# Single replacements in a nanobody against ribosomal RNA large subunit methyltransferase H

The starting design was a 119-residue nanobody (VHH) modelled against ribosomal RNA large subunit methyltransferase H, a bacterial enzyme. All structures and binding outcomes here are computed predictions, and experiments might show something different.

Target sequence: MLRIKLIVVDRTRQPFLREGEAFYIQRIRRYAVMDWNEVRPAKIRKGRPEEEILGEEAENIVKRITPKDYTVAMERSARSRTSEEMALWLEGLQQKGVECVAFLIGGPLGLAKDVLAGAREGFSLSRLTLTHEMSRLVLLEQLYRAFTILRGEKYHK

Starting nanobody: QVQLAETGGGLVQPGGARTLSCAASESLSDLGTMGWYRQAPGKPRELVAEILFKVIINYGDSLKGRFTISRDNAANTVNLQMNNLAPEDTALYYCNAGRLAGGEGLDYWGQGTQVTVSS

The predicted pose of the binder on its target:
Amino acid sequence: MLRIKLIVVDRTRQPFLREGEAFYIQRIRRYAVMDWNEVRPAKIRKGRPEEEILGEEAENIVKRITPKDYTVAMERSARSRTSEEMALWLEGLQQKGVECVAFLIGGPLGLAKDVLAGAREGFSLSRLTLTHEMSRLVLLEQLYRAFTILRGEKYHK
Amino acid sequence: QVQLAETGGGLVQPGGARTLSCAASESLSDLGTMGWYRQAPGKPRELVAEILFKVIINYGDSLKGRFTISRDNAANTVNLQMNNLAPEDTALYYCNAGRLAGGEGLDYWGQGTQVTVSS
Repeated sequence: MLRIKLIVVDRTRQPFLREGEAFYIQRIRRYAVMDWNEVRPAKIRKGRPEEEILGEEAENIVKRITPKDYTVAMERSARSRTSEEMALWLEGLQQKGVECVAFLIGGPLGLAKDVLAGAREGFSLSRLTLTHEMSRLVLLEQLYRAFTILRGEKYHK
Repeated sequence: QVQLAETGGGLVQPGGARTLSCAASESLSDLGTMGWYRQAPGKPRELVAEILFKVIINYGDSLKGRFTISRDNAANTVNLQMNNLAPEDTALYYCNAGRLAGGEGLDYWGQGTQVTVSS
């Protein structure tokens, strides 16, 4: 069974988003092992450069990556997929022997350049600007939809 | 274009050791991944070792303990220390580098260096 790891910076604060995350995580568990990882955000201090903040968050993200993870960096400027393309993409990874797909979602400042450069793939949910917390929920919904497409279930129309 | 140059190949006796080195035309800090692959005659190319996110090391199956990959930032090289070599380690060894740029995975290969372990 495929493992899906989500590595996110900081906990989800909005109650309605936490509820939505739980809803889709529970449904995805019919198809995949779900592994939710919240890493510590960098401390905000006066005069602290964004590069230093992103670098500290990058260290925390990388500590949750294992050598066999297929890493996918979530970035607005990356390639987008339709729901059908995402389903085929997941199936293709499984056919290549990928056992764990690790989605990397940055905090409010995004992901450090080193994390973006080192990932196996970039992925965009939308050209729209989404908050980091909303991106988590949208990704979960699209993952669930992708599995229902692969199984021929009625959720996707 | 990133250019990669391998050195250190050659003929080795069984049980011997050898260090391969890969020099990159760009700073290692600008590359996302670097590693070593090998291809024996009639077989597909296989992962030997790679460094991910500058610090995460991934070895090909069955190669742990005998092979060690490391970065040398001062020399701008990625090195593969091979110990206790056996005839089945005979192959063309390739340096590989990759990075994700603008959402596109870019992949670079060296020309390869031959390691031959005499039987």

Residues are numbered sequentially along each chain, not by an antibody scheme.

The nanobody sat on the target mainly through CDR2. Its Phe53 nestled among the target's Val62, Ile65, Thr71, Val115, Gly118 and Ala119, while its Leu52, Ile56 and Asn58 gathered around the target's Pro67. Binder residues Glu50 and Lys54 formed salt bridges with the target's Arg120 and Asp114, respectively. From CDR3, Leu100 lay against the target's Leu116, Ala117, Glu121 and Gly122, with a backbone hydrogen bond to Ala117.

## Y59W

With Y59W in place, predicted binding was far weaker than for the starting design. Tyr59, in CDR2, had no steady contact with the target, yet the tryptophan variant could not be placed reliably. No lost contact explains this, though the larger ring may have disturbed the nanobody's own packing.

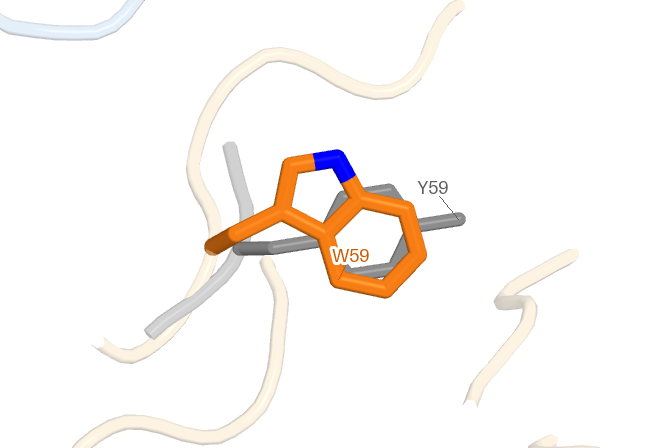
Y59W laid onto the earlier pose, with the old side chain gray and the new one orange; target residues, blue in these close-ups, are too distant to appear. In every panel, a dashed line is a polar contact in that particular model; only those that persist from model to model count as bonds in the text.

## N58F

N58F seemed to hurt predicted binding badly. Asn58 in CDR2 had rested against the target's Pro67, and phenylalanine left the binding arrangement uncertain. Aromatic rings often pair well with proline, but this spot may lack the room or need a polar group.

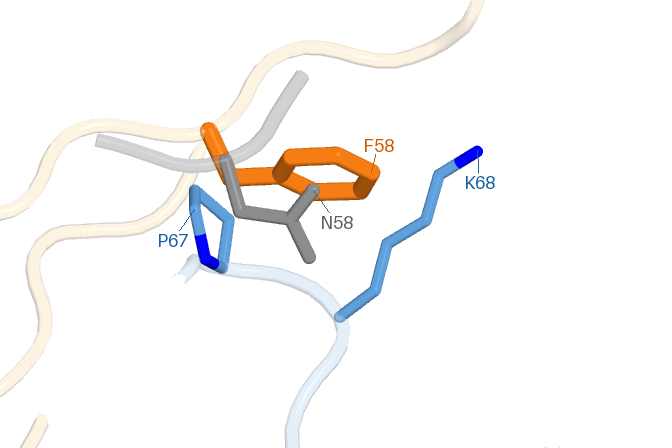
N58F with the target's Pro67 and Lys68.

## N58I

The predicted affinity of the N58I variant came out far behind the starting design's. Isoleucine is smaller than phenylalanine, but it too gave no dependable complex in place of asparagine's contact with Pro67. Both replacements removed the amide, suggesting that a hydrophobic surface cannot substitute for it.

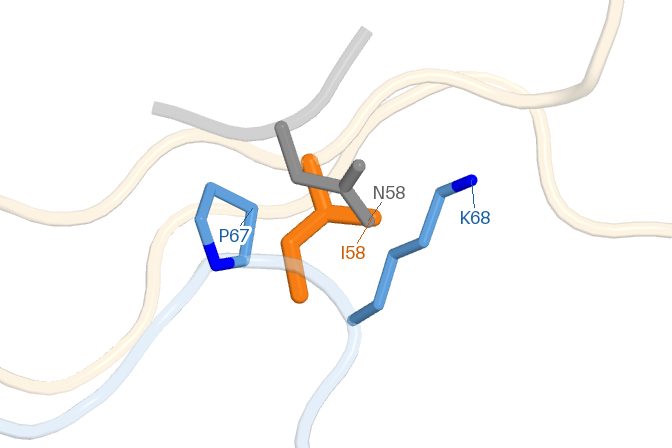
N58I with the target's Pro67 and Lys68.

## E50W

Once E50W was made, the binder was expected to grip the target far more loosely than the starting design. Glu50 in CDR2 had paired with Arg120 on a target loop, and the variant found no convincing fit. Tryptophan removed the negative charge and added bulk, and either could be responsible.

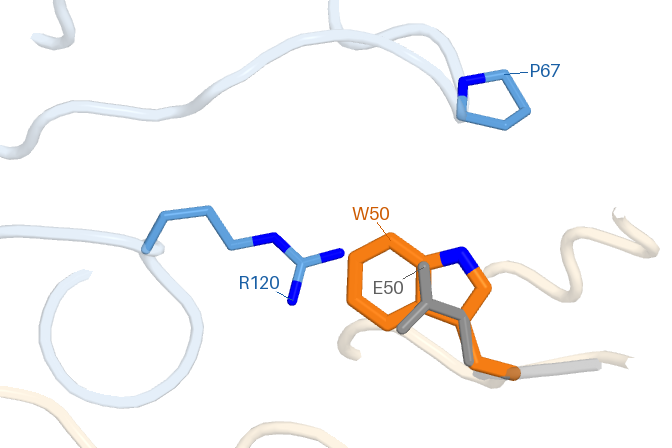
E50W laid onto the earlier pose, with the target's Pro67 and Arg120.

## F53L

With F53L, modelled binding fell far below that of the starting design. Phe53 had filled a largely nonpolar pocket bordered by two target helices, and with leucine the complex became uncertain. Leucine is also hydrophobic, so the pocket probably needs the ring's size and flat shape.

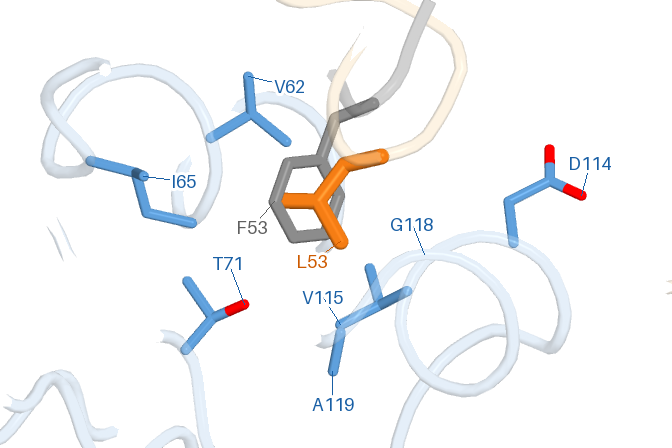
F53L with the target's Val62, Ile65, Thr71, Asp114, Val115, Gly118 and Ala119.

## T33I

T33I appeared to help predicted binding, and this variant became the best design so far. Thr33 in CDR1 had only grazed the target's Gly118, whereas isoleucine settled against its Arg120. Arginine has a stretch of hydrocarbon below its charged tip, which plausibly suits a larger nonpolar neighbor. Ile33 was carried forward.

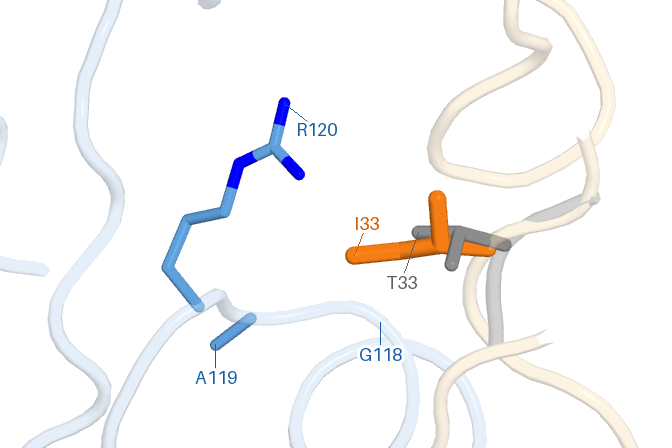
T33I with the target's Gly118, Ala119 and Arg120.

## L100W

Set against the best design so far, the L100W variant came out behind in predicted affinity. Leu100 had touched the target's Leu116, Ala117 and Glu121. Tryptophan reached out to Glu75, Ala78 and Gly122, but lost Ala117 and the backbone hydrogen bond to it. The wider reach apparently did not make up for that bond.

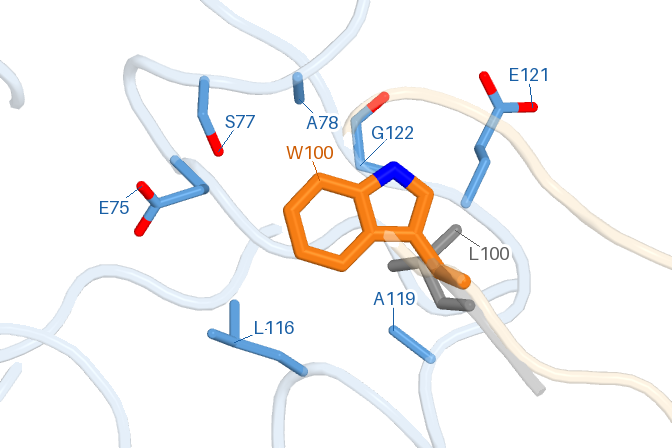
L100W with the target's Glu75, Ser77, Ala78, Leu116, Ala119, Glu121 and Gly122.

## I57L

After I57L, the predicted grip was much looser than that of the best design so far. Ile57 had merely brushed the target's Pro67, yet leucine left no trustworthy placement. So light a contact cannot explain the drop; isoleucine's branching near the backbone may help shape CDR2.

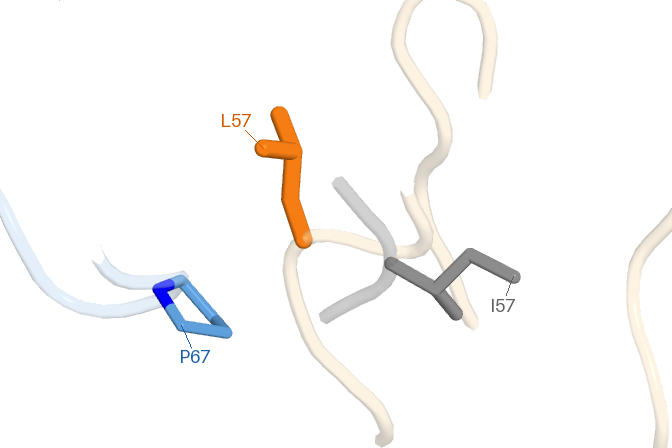
I57L laid onto the earlier pose, with the target's Pro67.

## I56D

With I56D in place, computed binding was far weaker than for the best design so far. Ile56 in CDR2 had covered the target's Val62, Ile65 and Pro67, and the aspartate variant had no well-defined fit. Pressing a charge against this nonpolar patch would probably cost it water without offering a partner.

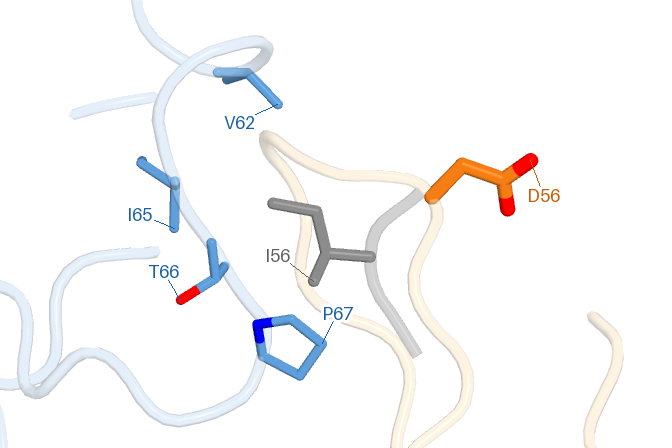
I56D laid onto the earlier pose, with the target's Val62, Ile65, Thr66 and Pro67.

## E104Q

E104Q looked neutral for predicted binding, so the best design so far stood. Neither glutamate nor glutamine at this CDR3 position kept a steady contact with the target, which likely explains why the charge mattered so little.

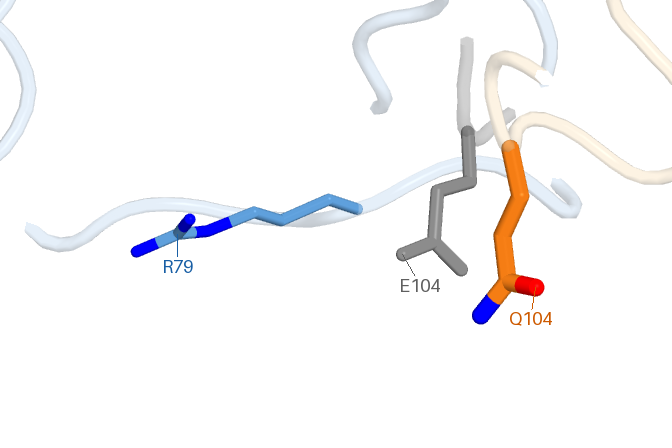
E104Q with the target's Arg79.

## L52S

The L52S variant trailed the best design so far by a wide margin in predicted affinity. Leu52 in CDR2 had made only light contact with the target's Pro67 and Arg120, but serine gave no reliable complex. Leucine may fill space that supports neighboring binder residues, which a small polar side chain could not do.

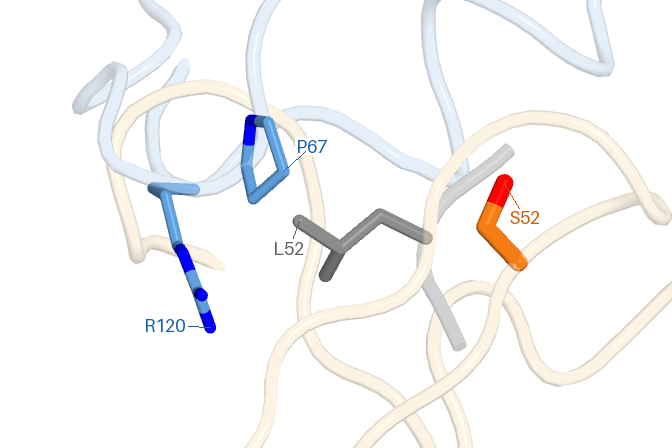
L52S laid onto the earlier pose, with the target's Pro67 and Arg120.

## L100Q

Once L100Q was made, the binder was predicted to hold on about as tightly as the best design so far, and Leu100 stayed. Glutamine kept the backbone hydrogen bond to the target's Ala117, lay against Ala117, Glu121 and Gly122, and traded leucine's packing with Leu116 for a hydrogen bond to that residue's backbone. Together with L100W, this suggests that the Ala117 bond matters more than side-chain hydrophobicity.

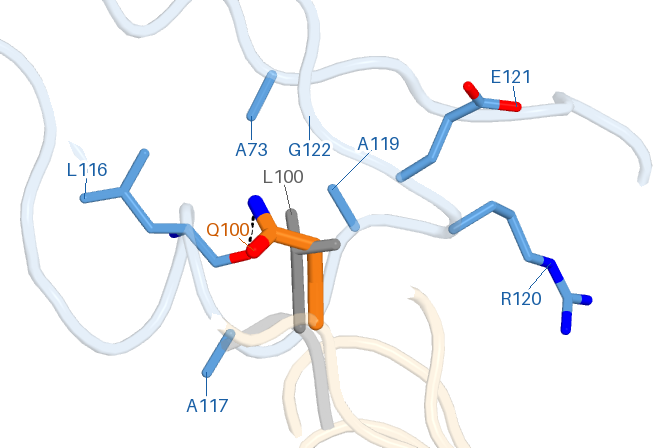
L100Q with the target's Ala73, Leu116, Ala117, Ala119, Arg120, Glu121 and Gly122.

## N58D

With N58D, predicted binding was weaker than for the best design so far. Aspartate kept asparagine's contact with the target's Pro67 and added a salt bridge to Lys68, so the contacts do not explain the loss. It did retain a defined complex, unlike phenylalanine and isoleucine, hinting that this position prefers a small polar side chain, ideally uncharged.

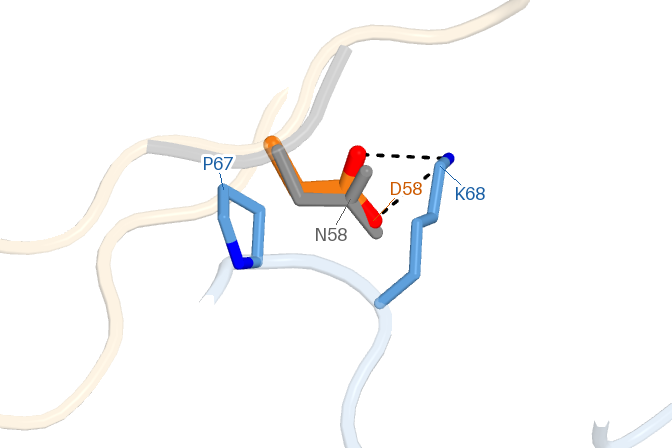
N58D with the target's Pro67 and Lys68.

## G102N

G102N seemed to leave predicted binding about where it was, and was not kept. Glycine and asparagine at this CDR3 position both just skimmed the target's Ser77, so the added amide apparently found nothing useful to do.

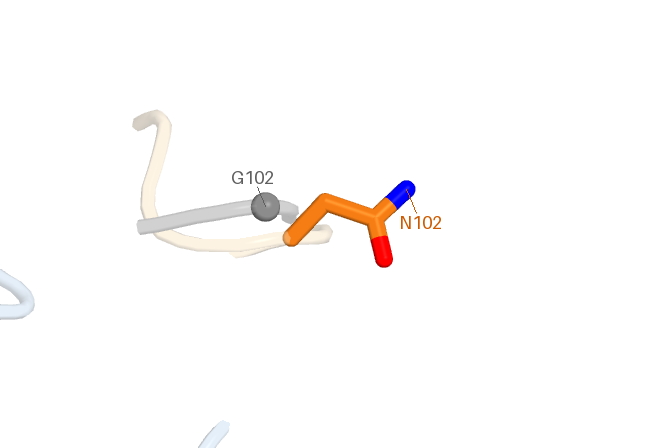
G102N, with no target residue close enough to be drawn.

## K54G

In predicted affinity, the K54G variant came out behind the best design so far. Lys54 in CDR2 had formed a salt bridge with Asp114 on a target helix, while glycine made no lasting contact. The missing charge pair is the likely cause, although glycine may also have loosened the loop.

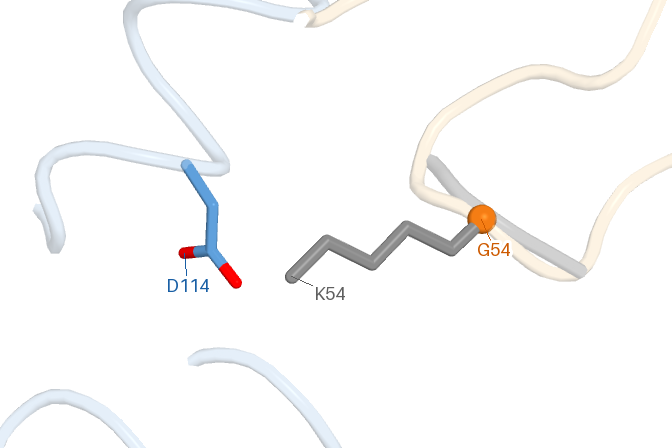
K54G with the target's Asp114.

## G32N

After G32N, the binder was expected to hold the target far more loosely than the best design so far. Gly32 in CDR1 had lightly touched the target's Ala117 and Gly118, and asparagine left the arrangement unresolved. There may be no room for a side chain so near this helix, or the loop may need glycine's flexibility.

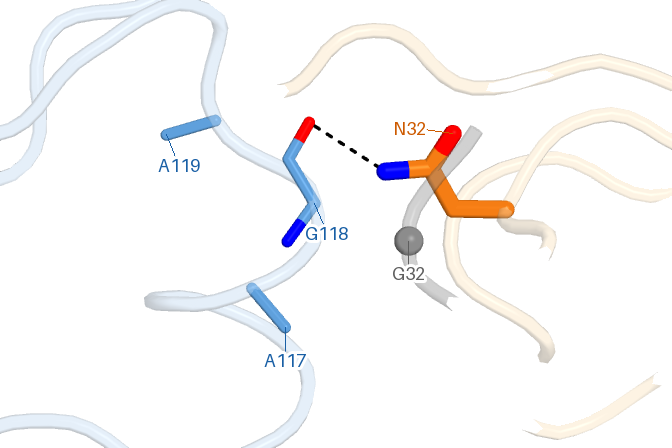
G32N with the target's Ala117, Gly118 and Ala119.

## G98Q

With G98Q in place, predicted binding was stronger than for the best design so far, and the replacement was kept. Gly98 in CDR3 had grazed the target's Ala117, and glutamine added a faint contact with Arg120. That hardly explains the gain, though replacing glycine may have steadied the loop.

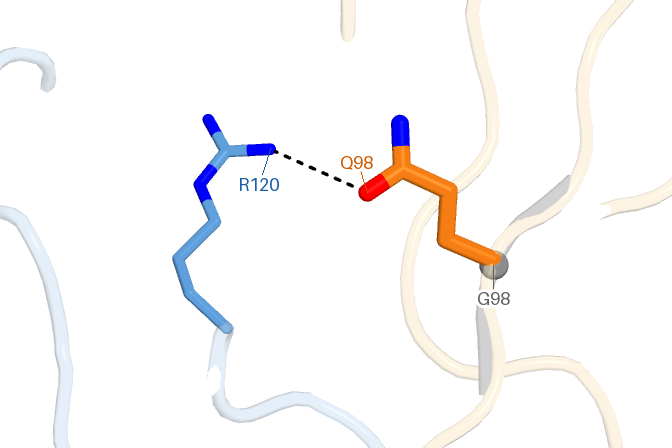
G98Q with the target's Arg120.

## The final design

The best design overall was T33I+G98Q, with far better predicted binding than the start and a confidently modelled interface.

Final nanobody: QVQLAETGGGLVQPGGARTLSCAASESLSDLGIMGWYRQAPGKPRELVAEILFKVIINYGDSLKGRFTISRDNAANTVNLQMNNLAPEDTALYYCNAQRLAGGEGLDYWGQGTQVTVSS

Ile33 lay against the target's Gly118 and Arg120, and the contacts of Glu50, Phe53, Lys54 and Ile56 persisted. The target's Lys68 now made hydrogen bonds with the binder's Asn58 and the backbone of Tyr59, plus a salt bridge with framework residue Asp61, although none of these had been replaced.

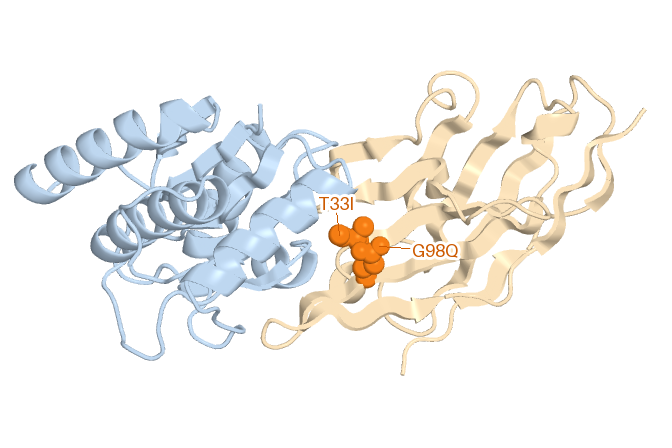
The final complex, with the target pale blue, the binder pale orange and the side chains that differ from the start as orange spheres.

## What this target wants from a binder

The predictions favor a hydrophobic center in CDR2: an aromatic ring at binder position 53 for the target's pocket, and isoleucine at 56 for its Val62, Ile65 and Pro67. Around that center, they favor Glu50 opposite the target's Arg120, Lys54 opposite its Asp114, and a neutral amide at 58 beside its Pro67 and Lys68. They also favor isoleucine at 33 and glutamine at 98, both near Arg120. At 100, leucine or glutamine preserved the backbone hydrogen bond to the target's Ala117.

The models argue against tryptophan at 50, 59 or 100, charge at 56, and hydrophobic or acidic side chains at 58. They also favor leaving the binder's Gly32, Leu52, Ile57 and Tyr59 alone, since the replacements tried there were costly despite little or no direct contact with the target beforehand.